The target was the S-adenosylmethionine decarboxylase proenzyme of Boseongicola aestuarii, the precursor of an enzyme of polyamine synthesis. Its site was a largely hydrophobic beta-sheet face bordered by loops, and its partner was a 76-residue minibinder. All structures and binding outcomes here were computed, not measured in the lab.

Target sequence: MVDGYDADPARLADLGALEEMLHEIPAQLGMHAISEPLVVEVGPLNPRDPGGISGVVLIAESHIGFHTFPARGFVTIDVYTCQPDLDCDRVTALLKEKFLIGNMDVHLVKRGARYPSEDIYPHQREMSDVS

Starting binder: SNRMEAVRAERFEVDGRNYLFLMARHGDNYVFFLWNLSKGIIEVVEYDPKSKYSASPKEVADAKFRYLYEEYVKNR

This is the structural model for those sequences.
Amino acid sequence: MVDGYDADPARLADLGALEEMLHEIPAQLGMHAISEPLVVEVGPLNPRDPGGISGVVLIAESHIGFHTFPARGFVTIDVYTCQPDLDCDRVTALLKEKFLIGNMDVHLVKRGARYPSEDIYPHQREMSDVS
Amino acid sequence: SNRMEAVRAERFEVDGRNYLFLMARHGDNYVFFLWNLSKGIIEVVEYDPKSKYSASPKEVADAKFRYLYEEYVKNR
Repeated sequence: MVDGYDADPARLADLGALEEMLHEIPAQLGMHAISEPLVVEVGPLNPRDPGGISGVVLIAESHIGFHTFPARGFVTIDVYTCQPDLDCDRVTALLKEKFLIGNMDVHLVKRGARYPSEDIYPHQREMSDVS
Repeated sequence: SNRMEAVRAERFEVDGRNYLFLMARHGDNYVFFLWNLSKGIIEVVEYDPKSKYSASPKEVADAKFRYLYEEYVKNR
């Protein structure tokens, strides 16, 4: 999961460019998209939030999604993957380039290890809390 | 086809937490998304065959929105 700050407002409001980026990103990360991107303009929540653009592309057991806040130069990006060997530096560099992000906060959550090896031990949640 | 078509997109706020409910068509399925915009993650992605439902898309959206709200939002 990525929070991007000081991003270019024009890029964050460009529906066509954002859609094109979602077409490109899966292949550039070695992923196989199972859908075309869905990119929609989403209306304001309140008077101080004029809205933004949400986009998602589906991958077999994964997804890439984002929501932009053009007026704030902010984007939040969810890269969900089952690939345990994903190159986080490559993902971060690609997203920074595509969204023209100035500063990033990156949060990595290992979600894929929960089910196959831990379904017979009911106390595995304590292990996931150790960090 | 591989094209997704948005049927309903609705932003809402609960106790300062921002959400987006998105319903789309994809092939023979509906796809439902519950985005937690405050955390920056998609908390729910659900596929249901369109043939599961006899109701209109709007009625399906209303029912699914209520279900996801009750299951993932109301008690958080």

In the starting model, binder Met4, Phe33 and Trp35 covered the target's sheet around Leu38, Val56 and Leu58. Binder Arg11 formed a salt bridge with target Asp49, and the backbone of binder Ile42 hydrogen-bonded to target Asp78.

## Trial 1

Swapped into the starting binder, Tyr47→Ile/Lys52→Glu boosted predicted binding. Tyr47 had rested on target Leu58, whereas isoleucine found no steady partner, and position 52 had none before or after. The contacts did not explain the gain, but both mutations were carried forward in what became the current lead.

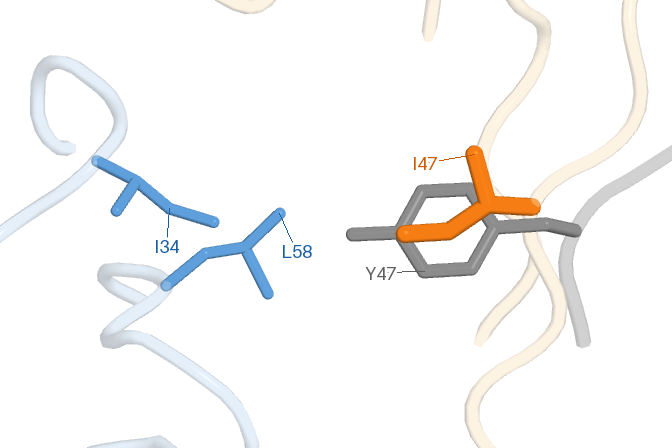
Tyr47→Ile is shown near target Ile34 and Leu58, with the old side chain gray, the new one orange and target residues blue. The close-ups each come from a single predicted structure, whose polar contacts are dashed; some don't hold up in repeat predictions, and the text doesn't count them.

## Trial 2

Variant Ala6→Met/Glu46→Asp behaved in the model as a binder equivalent to the current lead. The longer side chain at position 6 traded target Leu38 for Val40, plausibly an even exchange of hydrophobic contacts. Position 46 stayed out of the interface, and neither mutation was kept.

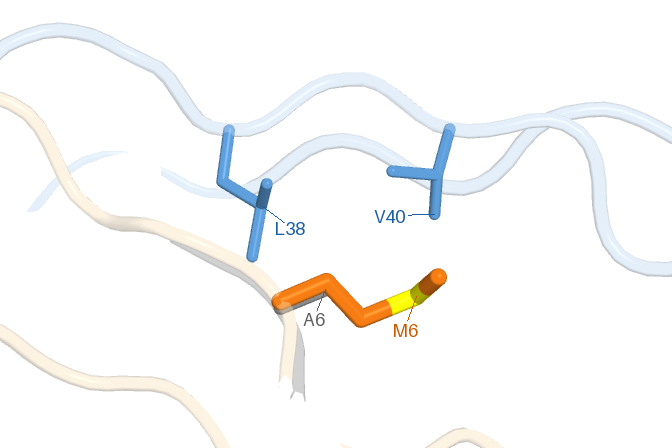
Ala6→Met is shown with target Leu38 and Val40, the old binder overlaid on the new pose.

## Trial 3

The verdict on His26→Arg/Val44→Gln was reduced predicted binding. Arg26 gave up histidine's packing against target Ser35 for a hydrogen bond to the Ile34 backbone, while Gln44 only grazed target Leu58. The binder shifted, and its Met4 and Trp35 each lost some contact with the sheet, which may have outweighed the new bond.

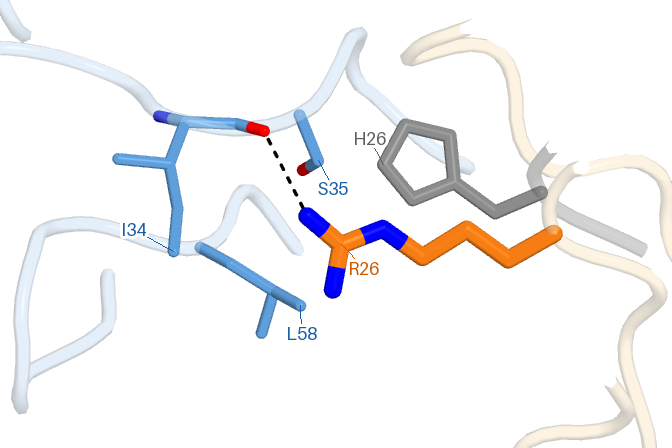
His26→Arg is shown beside target Ile34, Ser35 and Leu58.

## Trial 4

Arg11→Met/Gly40→Gln was evaluated for its effect on binding, and the computed call was unfavorable. Consider what arginine had been doing on the binder's first strand: it lay against target Val42 and Leu45, hydrogen-bonded to the Gly43 backbone and paired with Asp49. Methionine preserved the packing but neither polar link. Gln40 gained a hydrogen bond to target Asp3, apparently too little compensation in a shifted pose.

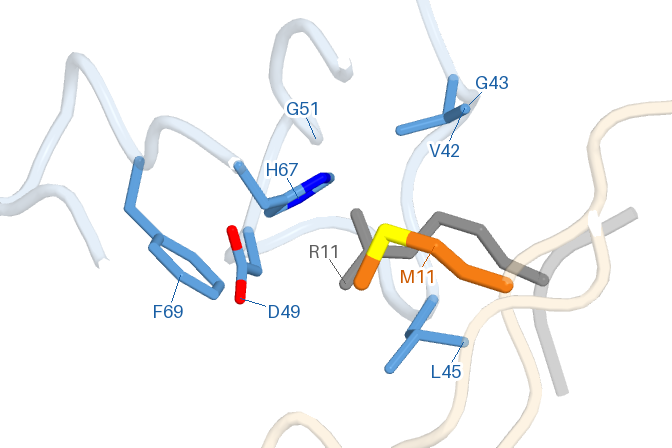
Arg11→Met is shown among target Val42, Gly43, Leu45, Asp49 and His67.

## Trial 5

Predicted engagement of the target by the Glu5→Leu/Arg11→Leu variant waned. Position 5 merely brushed target Leu38 either way, but Leu11 held none of arginine's contacts, and the binder moved. A shorter, uncharged side chain probably could not serve that acidic stretch of the target's loop.

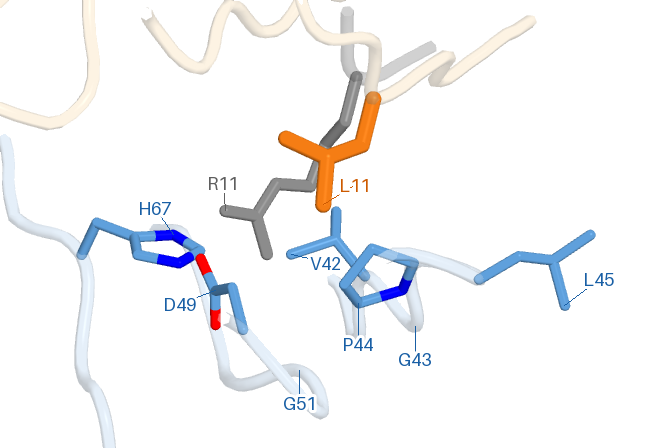
Arg11→Leu is shown facing target Val42, Leu45 and Asp49.

## Trial 6

Introduced into the current lead, Met4→Ile/Ile41→Ala did not appreciably alter predicted binding. Met4 had spanned target Ser35, Leu38, Val56 and Leu58, while isoleucine reached only Leu38. Ala41 retained just a trace of the packing against target Met1 and Asp78. A new hydrogen bond from binder His26 to the target's Ile34 backbone may have offset these losses. The pair was not kept.

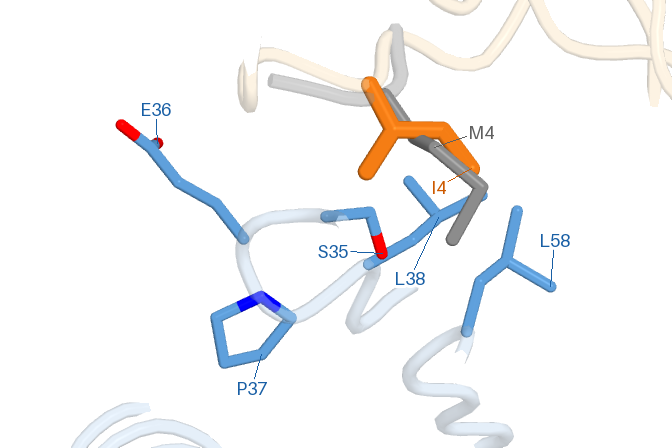
Met4→Ile is shown near target Ser35, Leu38 and Leu58, the old binder overlaid on the new pose.

## Trial 7

Variant Arg11→Tyr/Ile42→Arg behaved as a compromised binder in the prediction. On the fourth strand, Arg42 gained a salt bridge to target Asp78 but lost the backbone bond to that residue and the packing against His63. Tyr11 hardly reached target Asp49, and the pose changed. It seemed that a salt bridge in one place could not simply replace one lost elsewhere.

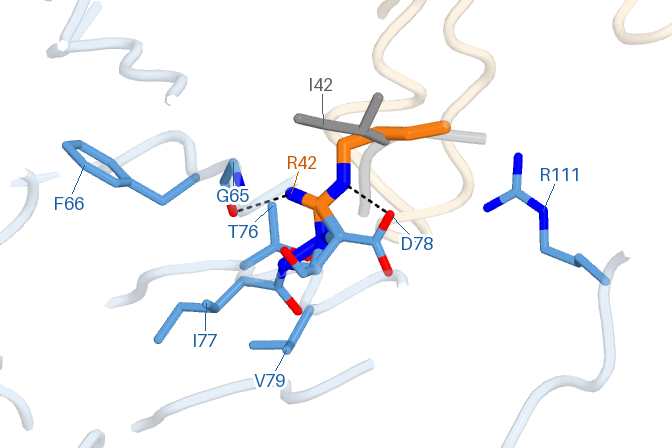
Ile42→Arg is shown with target Gly65, Ile77 and Asp78, the old binder overlaid on the new pose.

## Trial 8

The verdict on Glu5→Asp/Asp15→Thr was essentially unchanged predicted binding. Position 5 still only skimmed target Leu38, and loop position 15 had no lasting contact, so there was probably little to gain or lose. The current lead stood.

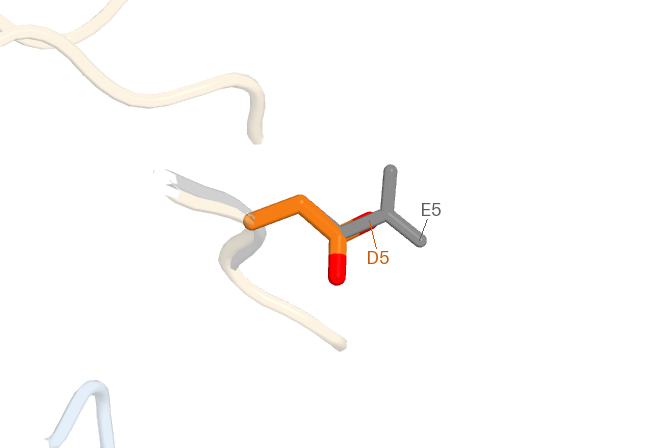
Glu5→Asp is shown with the old binder overlaid on the new pose and no target residue close enough to draw.

## Trial 9

When Phe33→Trp/Lys39→Tyr was evaluated, the prediction was unfavorable. Trp33, on the third strand, still sat on target Val56 and Leu58, and position 39 still grazed target Met1. But the binder shifted, drawing its Trp35 off target Ser54 and Gly55 and its Ile42 off target His63. Perhaps the larger ring crowded an already snug fit.

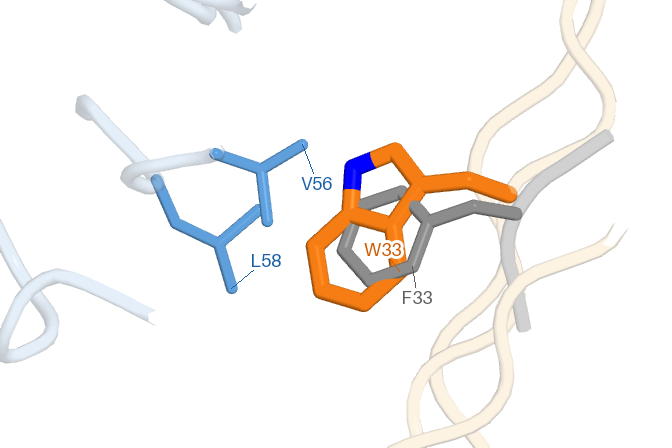
Phe33→Trp is shown against target Val56 and Leu58.

## Trial 10

Modelled engagement by the Glu13→Val/Leu37→Ala variant waned sharply, and the binder could no longer be placed reliably. Leu37 had leaned on target His67, while Glu13 had lightly touched target Leu45 and Asn46. Alanine may have left a gap over the histidine, though the two mutations could not be judged separately.

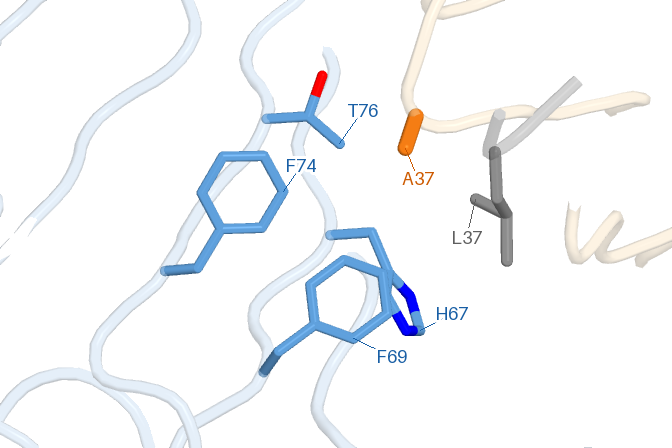
Leu37→Ala is shown near target His67, Phe69, Phe74 and Thr76, the variant overlaid on the earlier pose.

## Trial 11

Placed in the current lead, Arg11→Asp/Gly40→Leu severely impaired predicted binding, leaving no trustworthy pose. Aspartate would bring a negative charge toward target Asp49, and leucine would add bulk where glycine had lain close to target Thr76, Ile77 and Asp78. Repulsion, crowding or both could have been responsible.

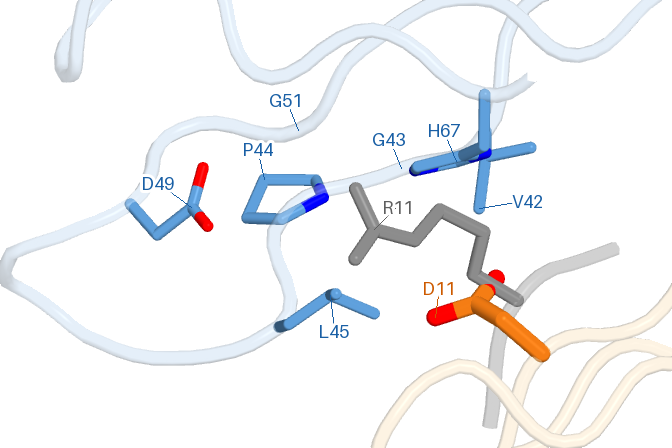
Arg11→Asp is shown opposite target Val42, Leu45 and Asp49.

## Trial 12

Variant Leu37→Gln/Asp48→Glu behaved as an improved binder in the model. From its loop, Gln37 kept leucine's packing against target His67 and added hydrogen bonds to both His67 and Ser54, suggesting that an amide suited this polar patch. Binder Glu13 and Asn18 also gained hydrogen bonds to target Asn46, and Asn18 to Asp49. Position 48 made no steady contact either way, but both mutations joined the current lead.

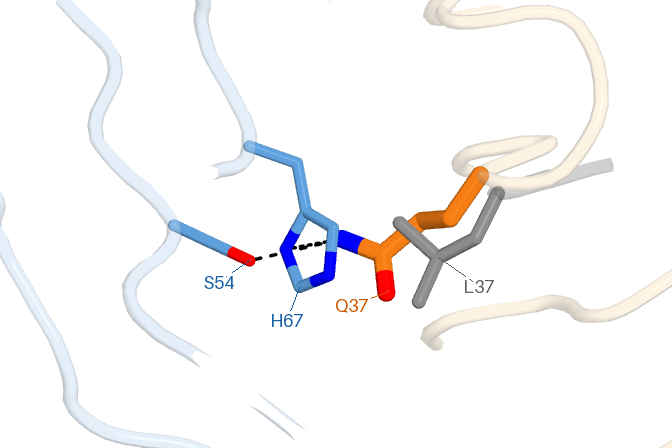
Leu37→Gln is shown beside target Ser54 and His67.

## Trial 13

The verdict on Arg11→Lys/Trp35→Val was greatly reduced predicted binding. Lysine kept the packing and the salt bridge to target Asp49, though not the bond to Gly43. Valine lost everything the broad tryptophan ring had covered: target Ser54, Gly55, Val56, Gly65 and Phe66. Glycines leave a hollow that a large ring can fill, so this looked like the heavier loss, although binder Asn18 also lost its hydrogen bonds.

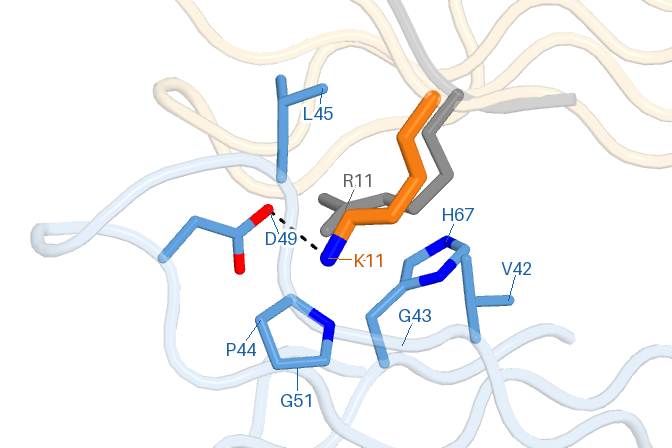
Arg11→Lys is shown with target Val42, Gly43, Leu45 and Asp49.

## Trial 14

Arg11→Ser/Glu43→Leu was evaluated, and the computed call was strongly unfavorable. Little Ser11 made only glancing contacts and no salt bridge, while Leu43 settled against target Asp119. The binder shifted, breaking hydrogen bonds from its Asn18 to target Asn46 and from its Ile42 backbone to target Arg111. Both regions may have contributed.

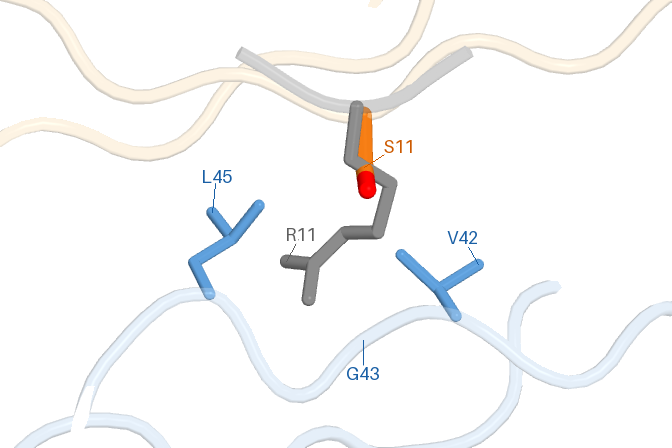
Arg11→Ser is shown near target Val42, Gly43 and Leu45, the old binder overlaid on the new pose.

## Trial 15

Predicted engagement by the Val44→Gln/Ser54→Lys variant intensified, and both mutations entered the current lead. Val44 had brushed target Arg114, and neither new side chain held a steady contact, so the contacts offered no explanation. Recall that Val44→Gln had been part of an unfavorable pair in trial 3; the accompanying mutation or the background presumably made the difference.

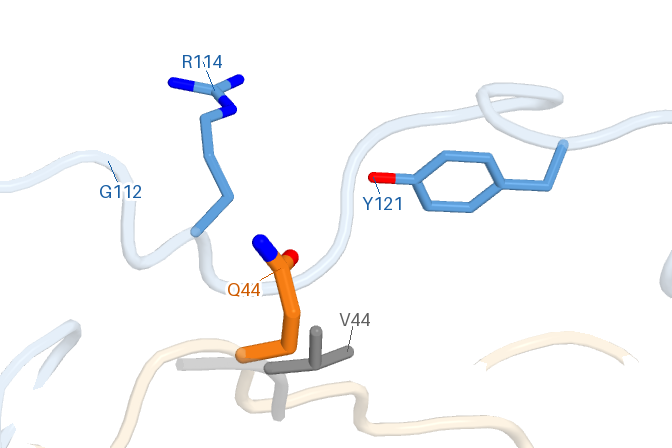
Val44→Gln is shown near target Gly112, Arg114 and Tyr121.

## Trial 16

Swapped into the current lead, Met4→Lys/Tyr53→His drastically impaired predicted binding, and no dependable pose emerged. Tyr53 had made no stable contact, whereas Met4 had nestled against target Leu38, Val56 and Leu58. Since isoleucine had been tolerated there, the likelier problem was a charge on that hydrophobic patch.

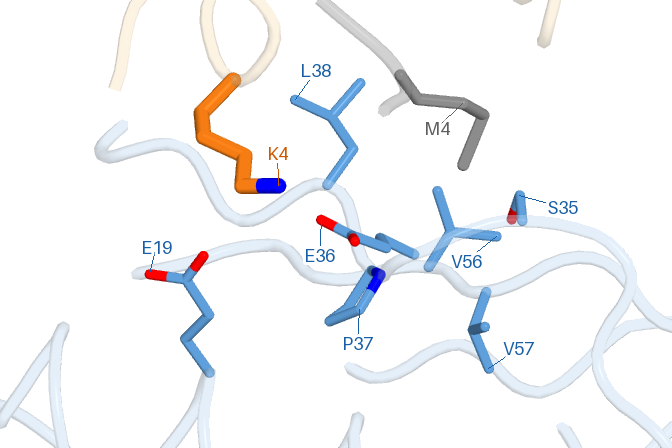
Met4→Lys is shown near target Ser35, Leu38 and Val56, the variant overlaid on the earlier pose.

## The resulting design

The best design was the one from trial 15, predicted to bind far better than the start and modelled with a confident interface. It carried Leu37→Gln/Val44→Gln/Tyr47→Ile/Asp48→Glu/Lys52→Glu/Ser54→Lys. In this model, binder Val45 and Ile47 also rested on target Tyr115 and Pro116, respectively.

Final binder: SNRMEAVRAERFEVDGRNYLFLMARHGDNYVFFLWNQSKGIIEQVEIEPKSEYKASPKEVADAKFRYLYEEYVKNR

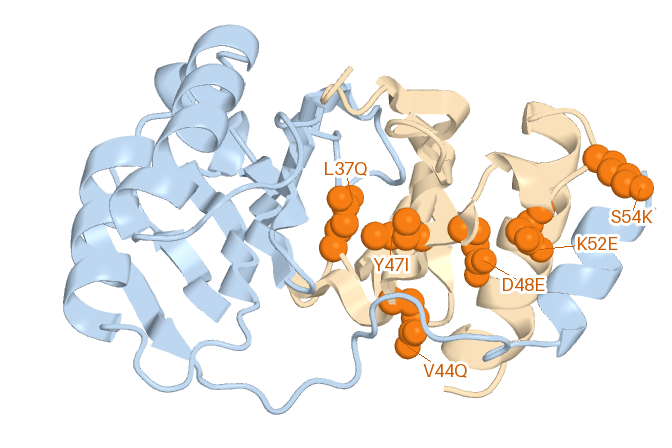
The final complex is shown with the target pale blue, the binder pale orange and side chains that differ from the start as orange spheres.

So what did this target want? Mutations always came in pairs, so each lesson is an inference. Over the target's sheet, the predictions favored hydrophobic binder side chains: methionine or isoleucine at 4, phenylalanine at 33, and tryptophan at 35 above the glycines. Alongside these, they favored Ile42, with its backbone bonds to target Asp78 and Arg111.

At the polar patches, they favored glutamine at 37, facing target Ser54 and His67, and arginine at 11, which combined packing, a hydrogen bond and a salt bridge to target Asp49. Every variant that replaced this arginine fared worse. The predictions also argued against a positive charge at 4, a larger ring at 33, and small side chains at 35 or 37.